# Designing a minibinder against a reverse transcriptase-like protein

The binder covers a mixed surface of helices, loops and a strand on a reverse transcriptase-like protein from a Chloroflexota bacterium. Hydrophobic side chains lie beside glutamines there, with arginines to either side.

Target sequence: MIEITLVFEGGSRGNPGAGFGRYAIIKGNQRTVTHLEFGGTMTTPEAEYDTLITALETLVHQERASETALTIQGSSQLVVNQLKGIWRTREVRLRHRFDRVSDLLGQFRSVRLSRIPRERVTRLLKH

Starting binder, a helical design of 85 residues: MVEPEDLTLTELRVAYDVLSDADAALRAGDDQEAQSILNDVREQLAGSDEPDLPLILVAQAKDDDAIERSYRAVRAELERVEAAQ

In silico complex, binder last:
Amino acid sequence: MIEITLVFEGGSRGNPGAGFGRYAIIKGNQRTVTHLEFGGTMTTPEAEYDTLITALETLVHQERASETALTIQGSSQLVVNQLKGIWRTREVRLRHRFDRVSDLLGQFRSVRLSRIPRERVTRLLKH
Amino acid sequence: MVEPEDLTLTELRVAYDVLSDADAALRAGDDQEAQSILNDVREQLAGSDEPDLPLILVAQAKDDDAIERSYRAVRAELERVEAAQ
């Protein structure tokens, strides 16, 4: 059993605006942080989703996903609750992203998704 | 105006979960976190074409005092409904 924690956040400069994101992959005592610039104009929820998608695609290619118990943590009520099925995802631009995340999550042995406070995400994403 | 008594048990739990996160942020002195949570709720409502009563109730909280009042009111109604089961 491989145990990985993924922490993510995304944003945009202006909402909508230039999208960016960061994510951390935590495995045992190792932590790597990746910074992303998406370019173009996007909303903050879109950048949150795209950060998560990029991180999940990286994990699927680098790890044995079917043997991985994945814990995902972020501070966005919107993204976390939509992915948990508690909030509906109706906007087409978010629905496509939701569907892609759902496909990627299905490749892991198990997934636990939780919201944590923004301050905690910020600390986990610093060096 | 949506009141806690307008919500089903499931809807009360949805409102409670969001409000408890916002209230916890206020108790930690992180007003920006609490407002970010409420902004997420408002963004979710803007994308919906049907009423979402628990989120409408949360969005009615316009300032820190209103968040605390809504949290306490929803918690009280949730406890009352659960005790009646």

All structures here are predicted, and each verdict on binding is computed from them rather than measured. Every variant is compared with the parent sequence, the best design up to that point.

## Glu43 to Tyr

Binder Glu43, in helix 2, hydrogen-bonds to target Asn15. How does tyrosine fare there?

Result: The variant outperforms the parent sequence in silico and replaces it. Tyr43 hydrogen-bonds to target Thr43 and Glu91 and rests against Thr43, Pro45, Leu78 and Leu94, while binder Asp40 gains contacts. The ring probably covers a nonpolar patch that suits glutamate poorly.

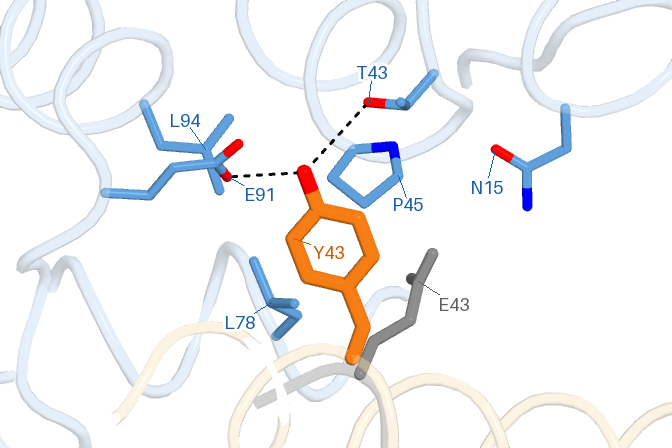
Glu43 (gray) to Tyr (orange), with target Asn15, Pro45, Leu78 and Leu94 in blue. In every panel, a dashed line is a polar contact in that particular model; the text goes by what most predictions agree on, which may be fewer bonds.

## Asp40 to Tyr, Gln44 to Ile

In binder helix 2, Asp40 hydrogen-bonds to the target backbone at Gln77 and Leu78, and Gln44 to target Gln82 and the Arg88 backbone. What happens with more hydrophobic residues?

Result: This pair underperforms badly in silico and is dropped. No reliable pose emerges, plausibly because those hydrogen bonds help position the helix.

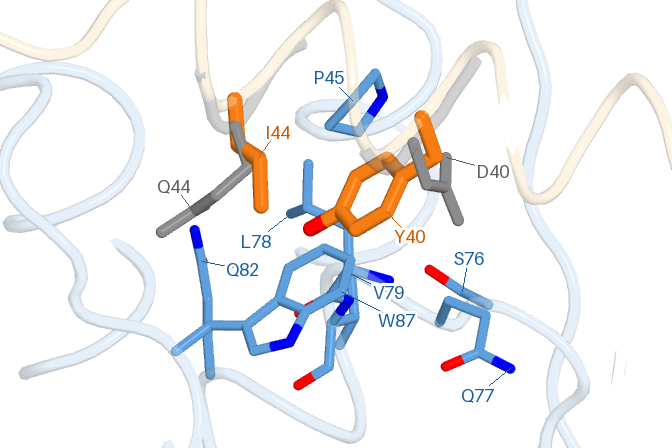
Asp40 to Tyr and Gln44 to Ile, overlaid on the parent pose near target Gln77, Gln82 and Trp87.

## Ser48 to Tyr, Leu55 to Met

Binder loop residue Ser48 grazes target Arg90, and Leu55 in binder helix 3 leans on target Trp87. How do tyrosine and methionine compare?

Result: They underperform by a wide margin in silico and are discarded. With no dependable pose, the contacts cannot show which is responsible.

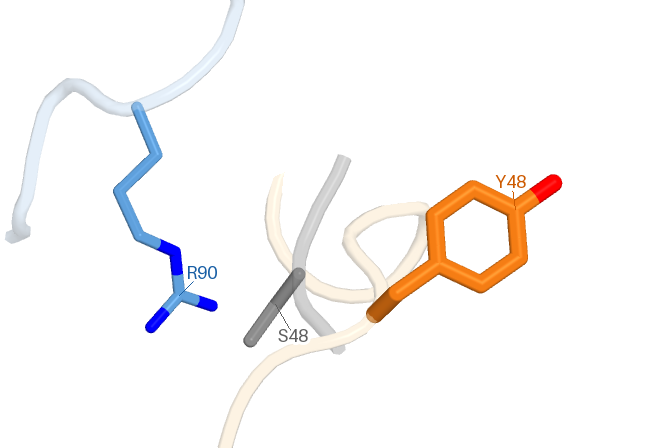
Ser48 to Tyr, overlaid on the parent pose beside target Arg90.

## Glu33 to Asp, Glu50 to Arg

Glu33 in binder helix 2 forms a salt bridge with target Arg115 and touches Pro117 and Arg118. Binder loop residue Glu50 pairs with target Arg88 and Arg90. What follows from shortening one and reversing the other's charge?

Result: The combination outperforms in silico, and both substitutions are kept. Asp33 retains the salt bridge and a hydrogen bond to the Arg118 backbone. Arg50 faces a like charge in Arg88, but binder Asp49 now pairs with target Arg90, and binder Gln32 meets target Arg118. These gains may offset the lost salt bridges and a lost Tyr43 bond to target Glu91.

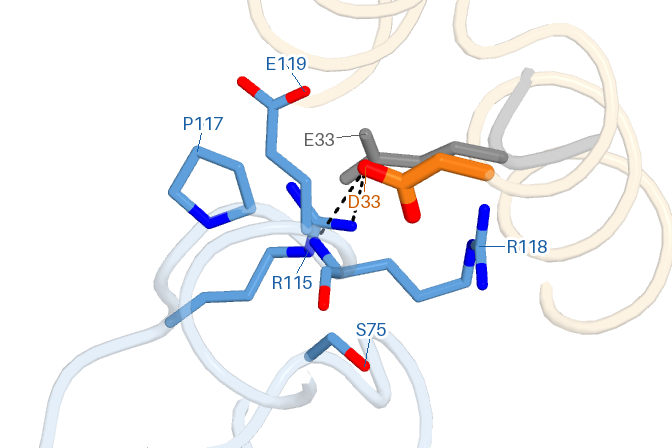
Glu33 to Asp, with target Arg115, Pro117 and Arg118.

## Ala28 to Val, Val41 to Arg, Asp49 to Glu

On the binder, Ala28 (helix 1) brushes target Glu119, Val41 (helix 2) lies against target Trp87, and Asp49 pairs with target Arg90. What does changing all three do?

Result: The variant greatly underperforms in silico and is set aside. It docks differently, with Val28 against target Lys84 and Leu113, Arg41 bonded to the target Gly85 backbone, and Glu49 without a steady partner. Losing the nonpolar contact with Trp87 may contribute.

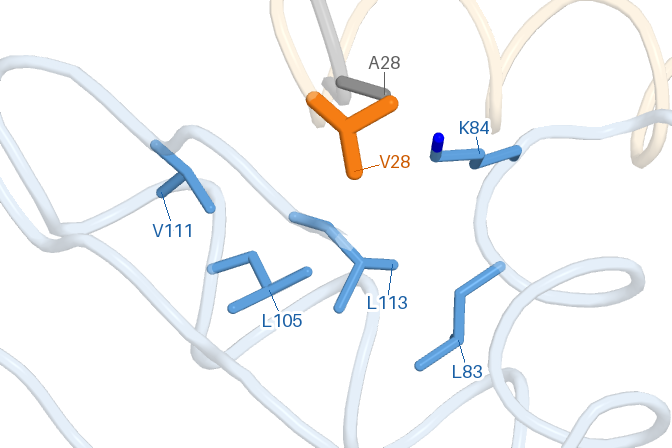
Ala28 to Val near target Lys84 and Leu113, with the parent overlaid on the variant's pose.

## Ser36 to Asp

Ser36 in binder helix 2 has no steady target contact. What does a negative charge do here?

Result: Asp36 outperforms serine in silico and joins the parent sequence. It only skims target Arg118, so longer-range attraction is a possible reason. Binder Tyr43 regains its bond to target Glu91, while binder Asp21 loses its salt bridge to target Arg115.

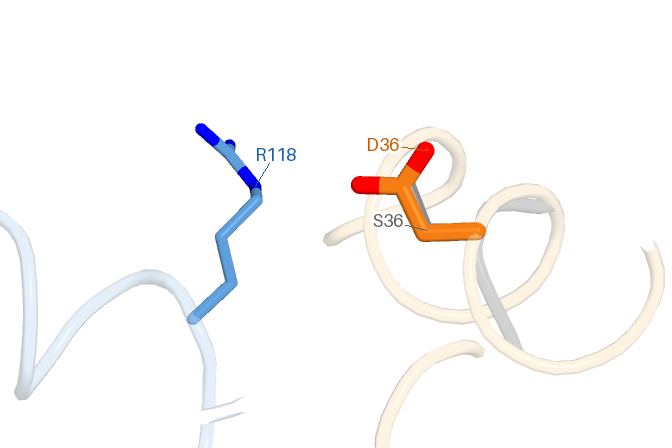
Ser36 to Asp, beside target Arg118.

## Asp21 to Ser, Asp33 to Glu, Asp40 to Gly

Binder Asp21 (helix 1) hydrogen-bonds to target Gln77, Asp33 holds target Arg115 and Arg118, and Asp40 bonds to the target backbone. How does replacing these aspartates turn out?

Result: In silico it underperforms severely, with no trustworthy pose, so the parent stays. Glycine removes Asp40's bonding side chain and may loosen the helix, although its effect is not isolated.

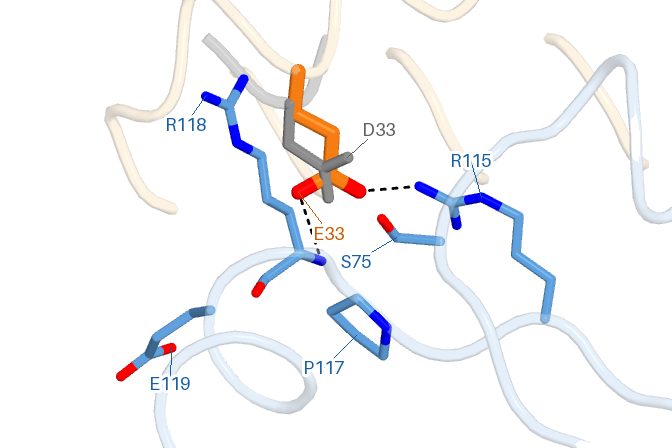
Asp33 to Glu, with target Arg115, Arg118 and Glu119.

## Asp17 to Gly, Asp33 to Glu, Ala46 to Leu

Binder Asp17 (helix 1) and Ala46 (helix 2) lack steady contacts, whereas Asp33 pairs with target Arg115. What is the effect of changing them together?

Result: The variant underperforms heavily in silico and is not kept. Glu33 preserves the salt bridge, and Gly17 and Leu46 find no partner. Target Arg115 loses binder Ile37 but regains binder Asp21. These modest shifts do not explain so large a drop.

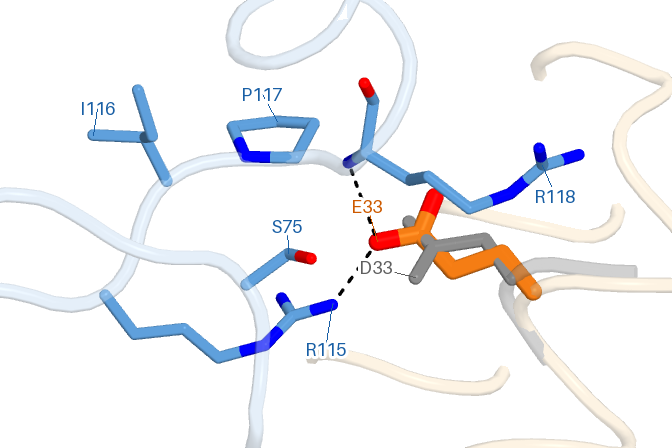
Asp33 to Glu, with target Arg115, Ile116, Pro117 and Arg118.

## Gln32 to Arg

Gln32 in binder helix 2 rests against target Arg118. How does arginine behave in its place?

Result: The two are about level in silico, and Gln32 stays. Arg32 still touches Arg118 despite their like charges, suggesting a tolerant position.

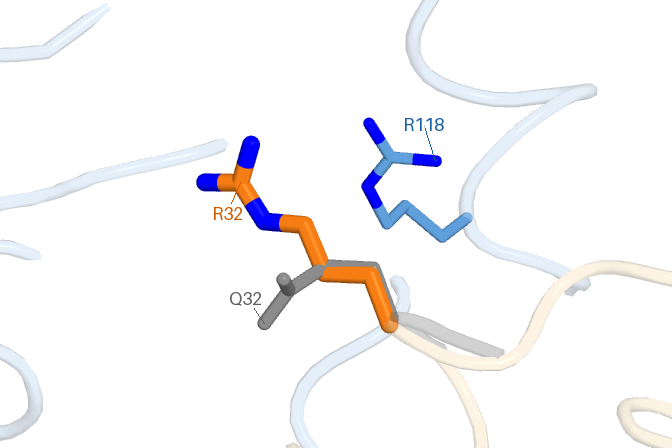
Gln32 to Arg, next to target Arg118.

## Gln44 to Pro

Binder Gln44 lies against target Trp87 while bonding to Gln82 and the Arg88 backbone. What does proline do here?

Result: Proline underperforms sharply in silico, gives no reliable pose and is rejected. It cannot make glutamine's hydrogen bonds and probably distorts helix 2.

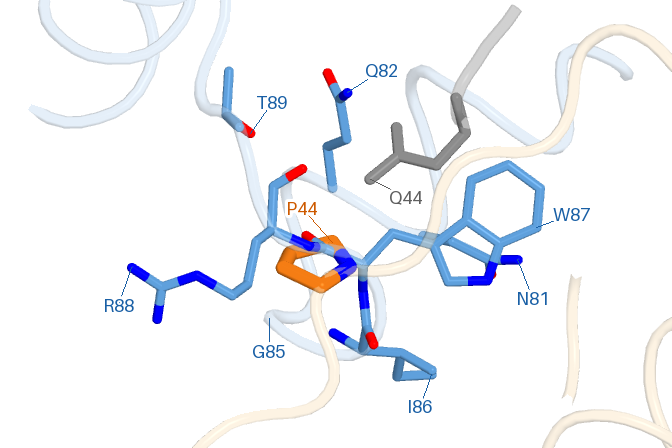
Gln44 to Pro, overlaid on the parent pose near target Gln82, Trp87 and Arg88.

## Asp21 to Trp

Binder Asp21 hydrogen-bonds to target Gln77. How does a large aromatic residue compare?

Result: By a large margin, Trp21 underperforms in silico, so aspartate remains. The binder's placement becomes uncertain, perhaps because the ring crowds a polar site.

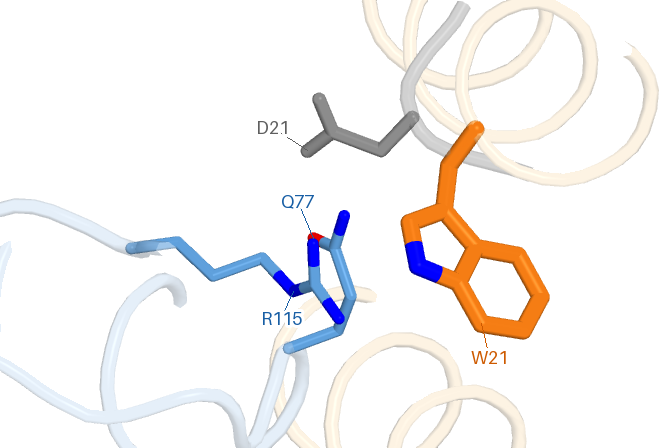
Asp21 to Trp, overlaid on the parent pose near target Gln77 and Arg115.

## Asp21 to Glu, Asp36 to Glu, Ala46 to Asp

On the binder, Asp21 bonds to target Gln77, Asp36 skims target Arg118, and Ala46 has no steady partner. What comes of lengthening two acids and adding another?

Result: The set underperforms in silico and is left behind. Glu21 keeps Gln77 and adds a salt bridge to target Arg115, while Glu36 and Asp46 gain nothing. Binder Val14 loses its packing against target Ile86, which may outweigh the new bridge.

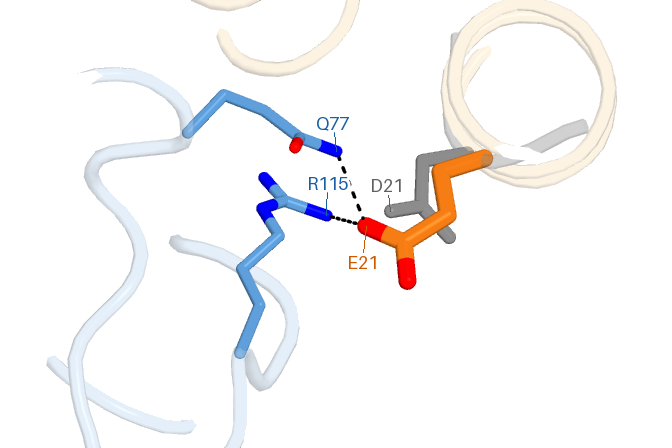
Asp21 to Glu, with target Gln77 and Arg115.

## Ala22 to Val, Gly47 to Ala, Ser48 to Gln

Binder Ala22 (helix 1) and Ser48 have no steady contacts in this parent, and Gly47, ending helix 2, grazes target Arg90. What happens when each grows?

Result: Together they outperform the parent sequence in silico and are carried forward. Ala47 lightly touches target Arg90 and Glu91, Gln48 brushes target Arg88 and Arg90, and Val22 has no steady contact. Binder Asp49 adds a salt bridge to Arg88, possibly because a firmer helix end positions the loop.

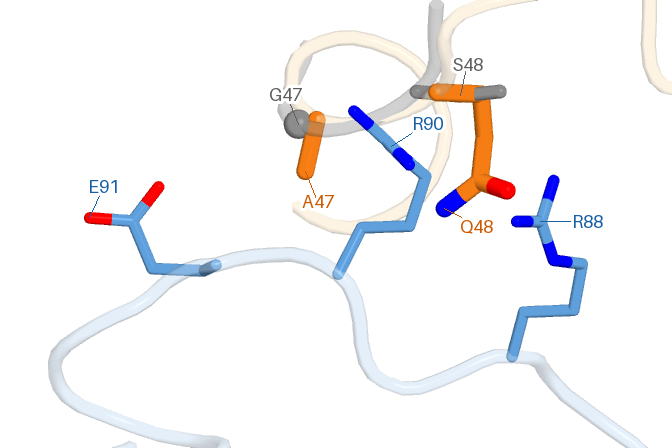
Gly47 to Ala and Ser48 to Gln, with target Arg88, Arg90 and Glu91.

## Val14 to Phe, Gln44 to Val

Val14 in binder helix 1 just reaches target Ile86 and Trp87, while binder Gln44 bonds to target Gln82 and Arg88. How do phenylalanine and valine fare?

Result: They strongly underperform in silico, and neither is retained. Phe14 settles against Ile86 and Trp87, but Val44 keeps only the Trp87 contact, and binder Tyr43 and Asp49 lose contacts too. Added packing apparently cannot replace the missing hydrogen bonds.

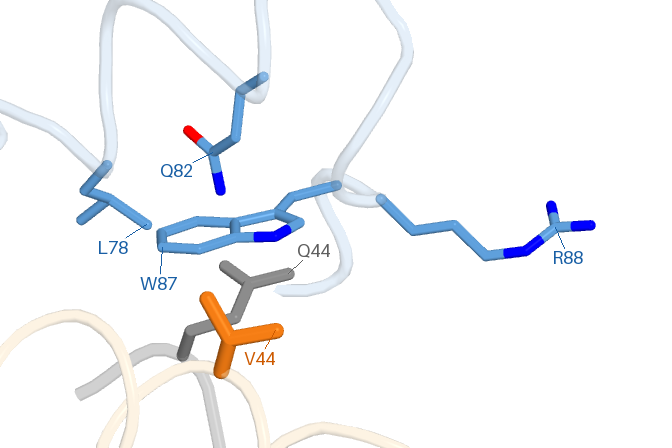
Gln44 to Val, with target Gln82, Trp87 and Arg88.

## Asp33 to Asn, Asp49 to Glu

Binder Asp33 pairs with target Arg115, and binder Asp49 with target Arg88 and Arg90. What if the first becomes neutral and the second longer?

Result: The parent far outperforms this variant in silico and stays. Asn33 hydrogen-bonds to Arg115 but loses the salt bridge and the bond to the target Arg118 backbone, and Glu49 pairs only with Arg90. Either loss could matter, despite a new bridge from binder Asp36 to Arg118.

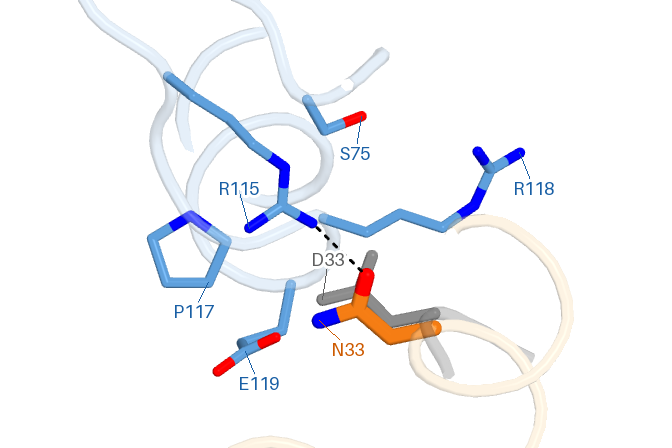
Asp33 to Asn, with target Arg115 and Arg118.

## Asp40 to Trp

Binder Asp40 bonds to the backbone of target Gln77 and Leu78 and touches Trp87. How does tryptophan do there?

Result: It underperforms drastically in silico, yields no dependable pose and is dropped. The site probably needs a small hydrogen-bond acceptor.

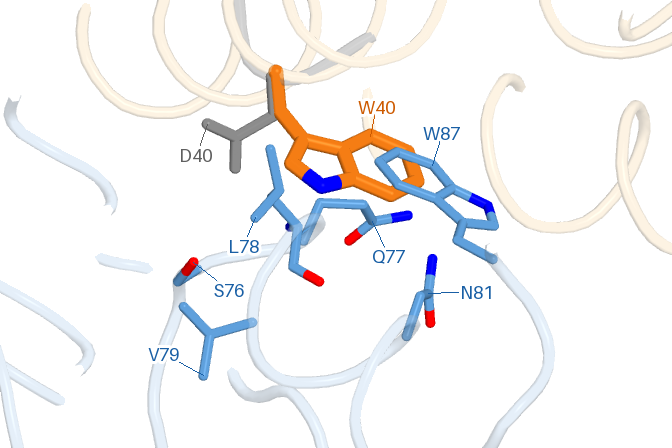
Asp40 to Trp, overlaid on the parent pose near target Gln77, Leu78 and Trp87.

## What does this target want from a binder?

The best design carries Ala22 to Val, Glu33 to Asp, Ser36 to Asp, Glu43 to Tyr, Gly47 to Ala, Ser48 to Gln and Glu50 to Arg. It far outperforms the starting design in silico, with a confidently predicted interface.

Final sequence: MVEPEDLTLTELRVAYDVLSDVDAALRAGDDQDAQDILNDVRYQLAAQDRPDLPLILVAQAKDDDAIERSYRAVRAELERVEAAQ

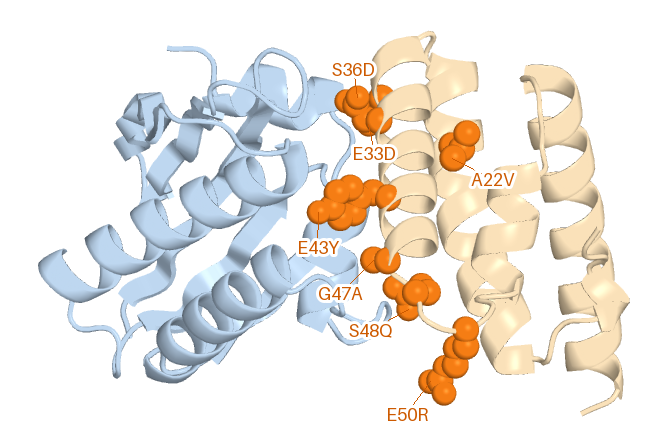
The final complex, with the target pale blue, the binder pale orange and substituted side chains as orange spheres.

The predictions favor an interface centered on binder helix 2: a compact Asp40 bonding to the target backbone, Gln44 bonding to target Gln82 and Arg88, and an aromatic Tyr43 covering target Pro45, Leu78 and Leu94. Nonpolar binder Val41 and Leu55 meet target Trp87.

Around this center, they favor short acids on the binder: Asp21 by target Gln77, Asp33 and Asp36 toward target Arg115 and Arg118, and Asp49 by target Arg88 and Arg90. The evidence for positions 33, 41, 49 and 55 comes only from combined substitutions.

The predictions argue against bulky rings at binder positions 21 and 40, against giving up Gln44's hydrogen bonds, and against assuming that a longer acid or an extra salt bridge improves a design.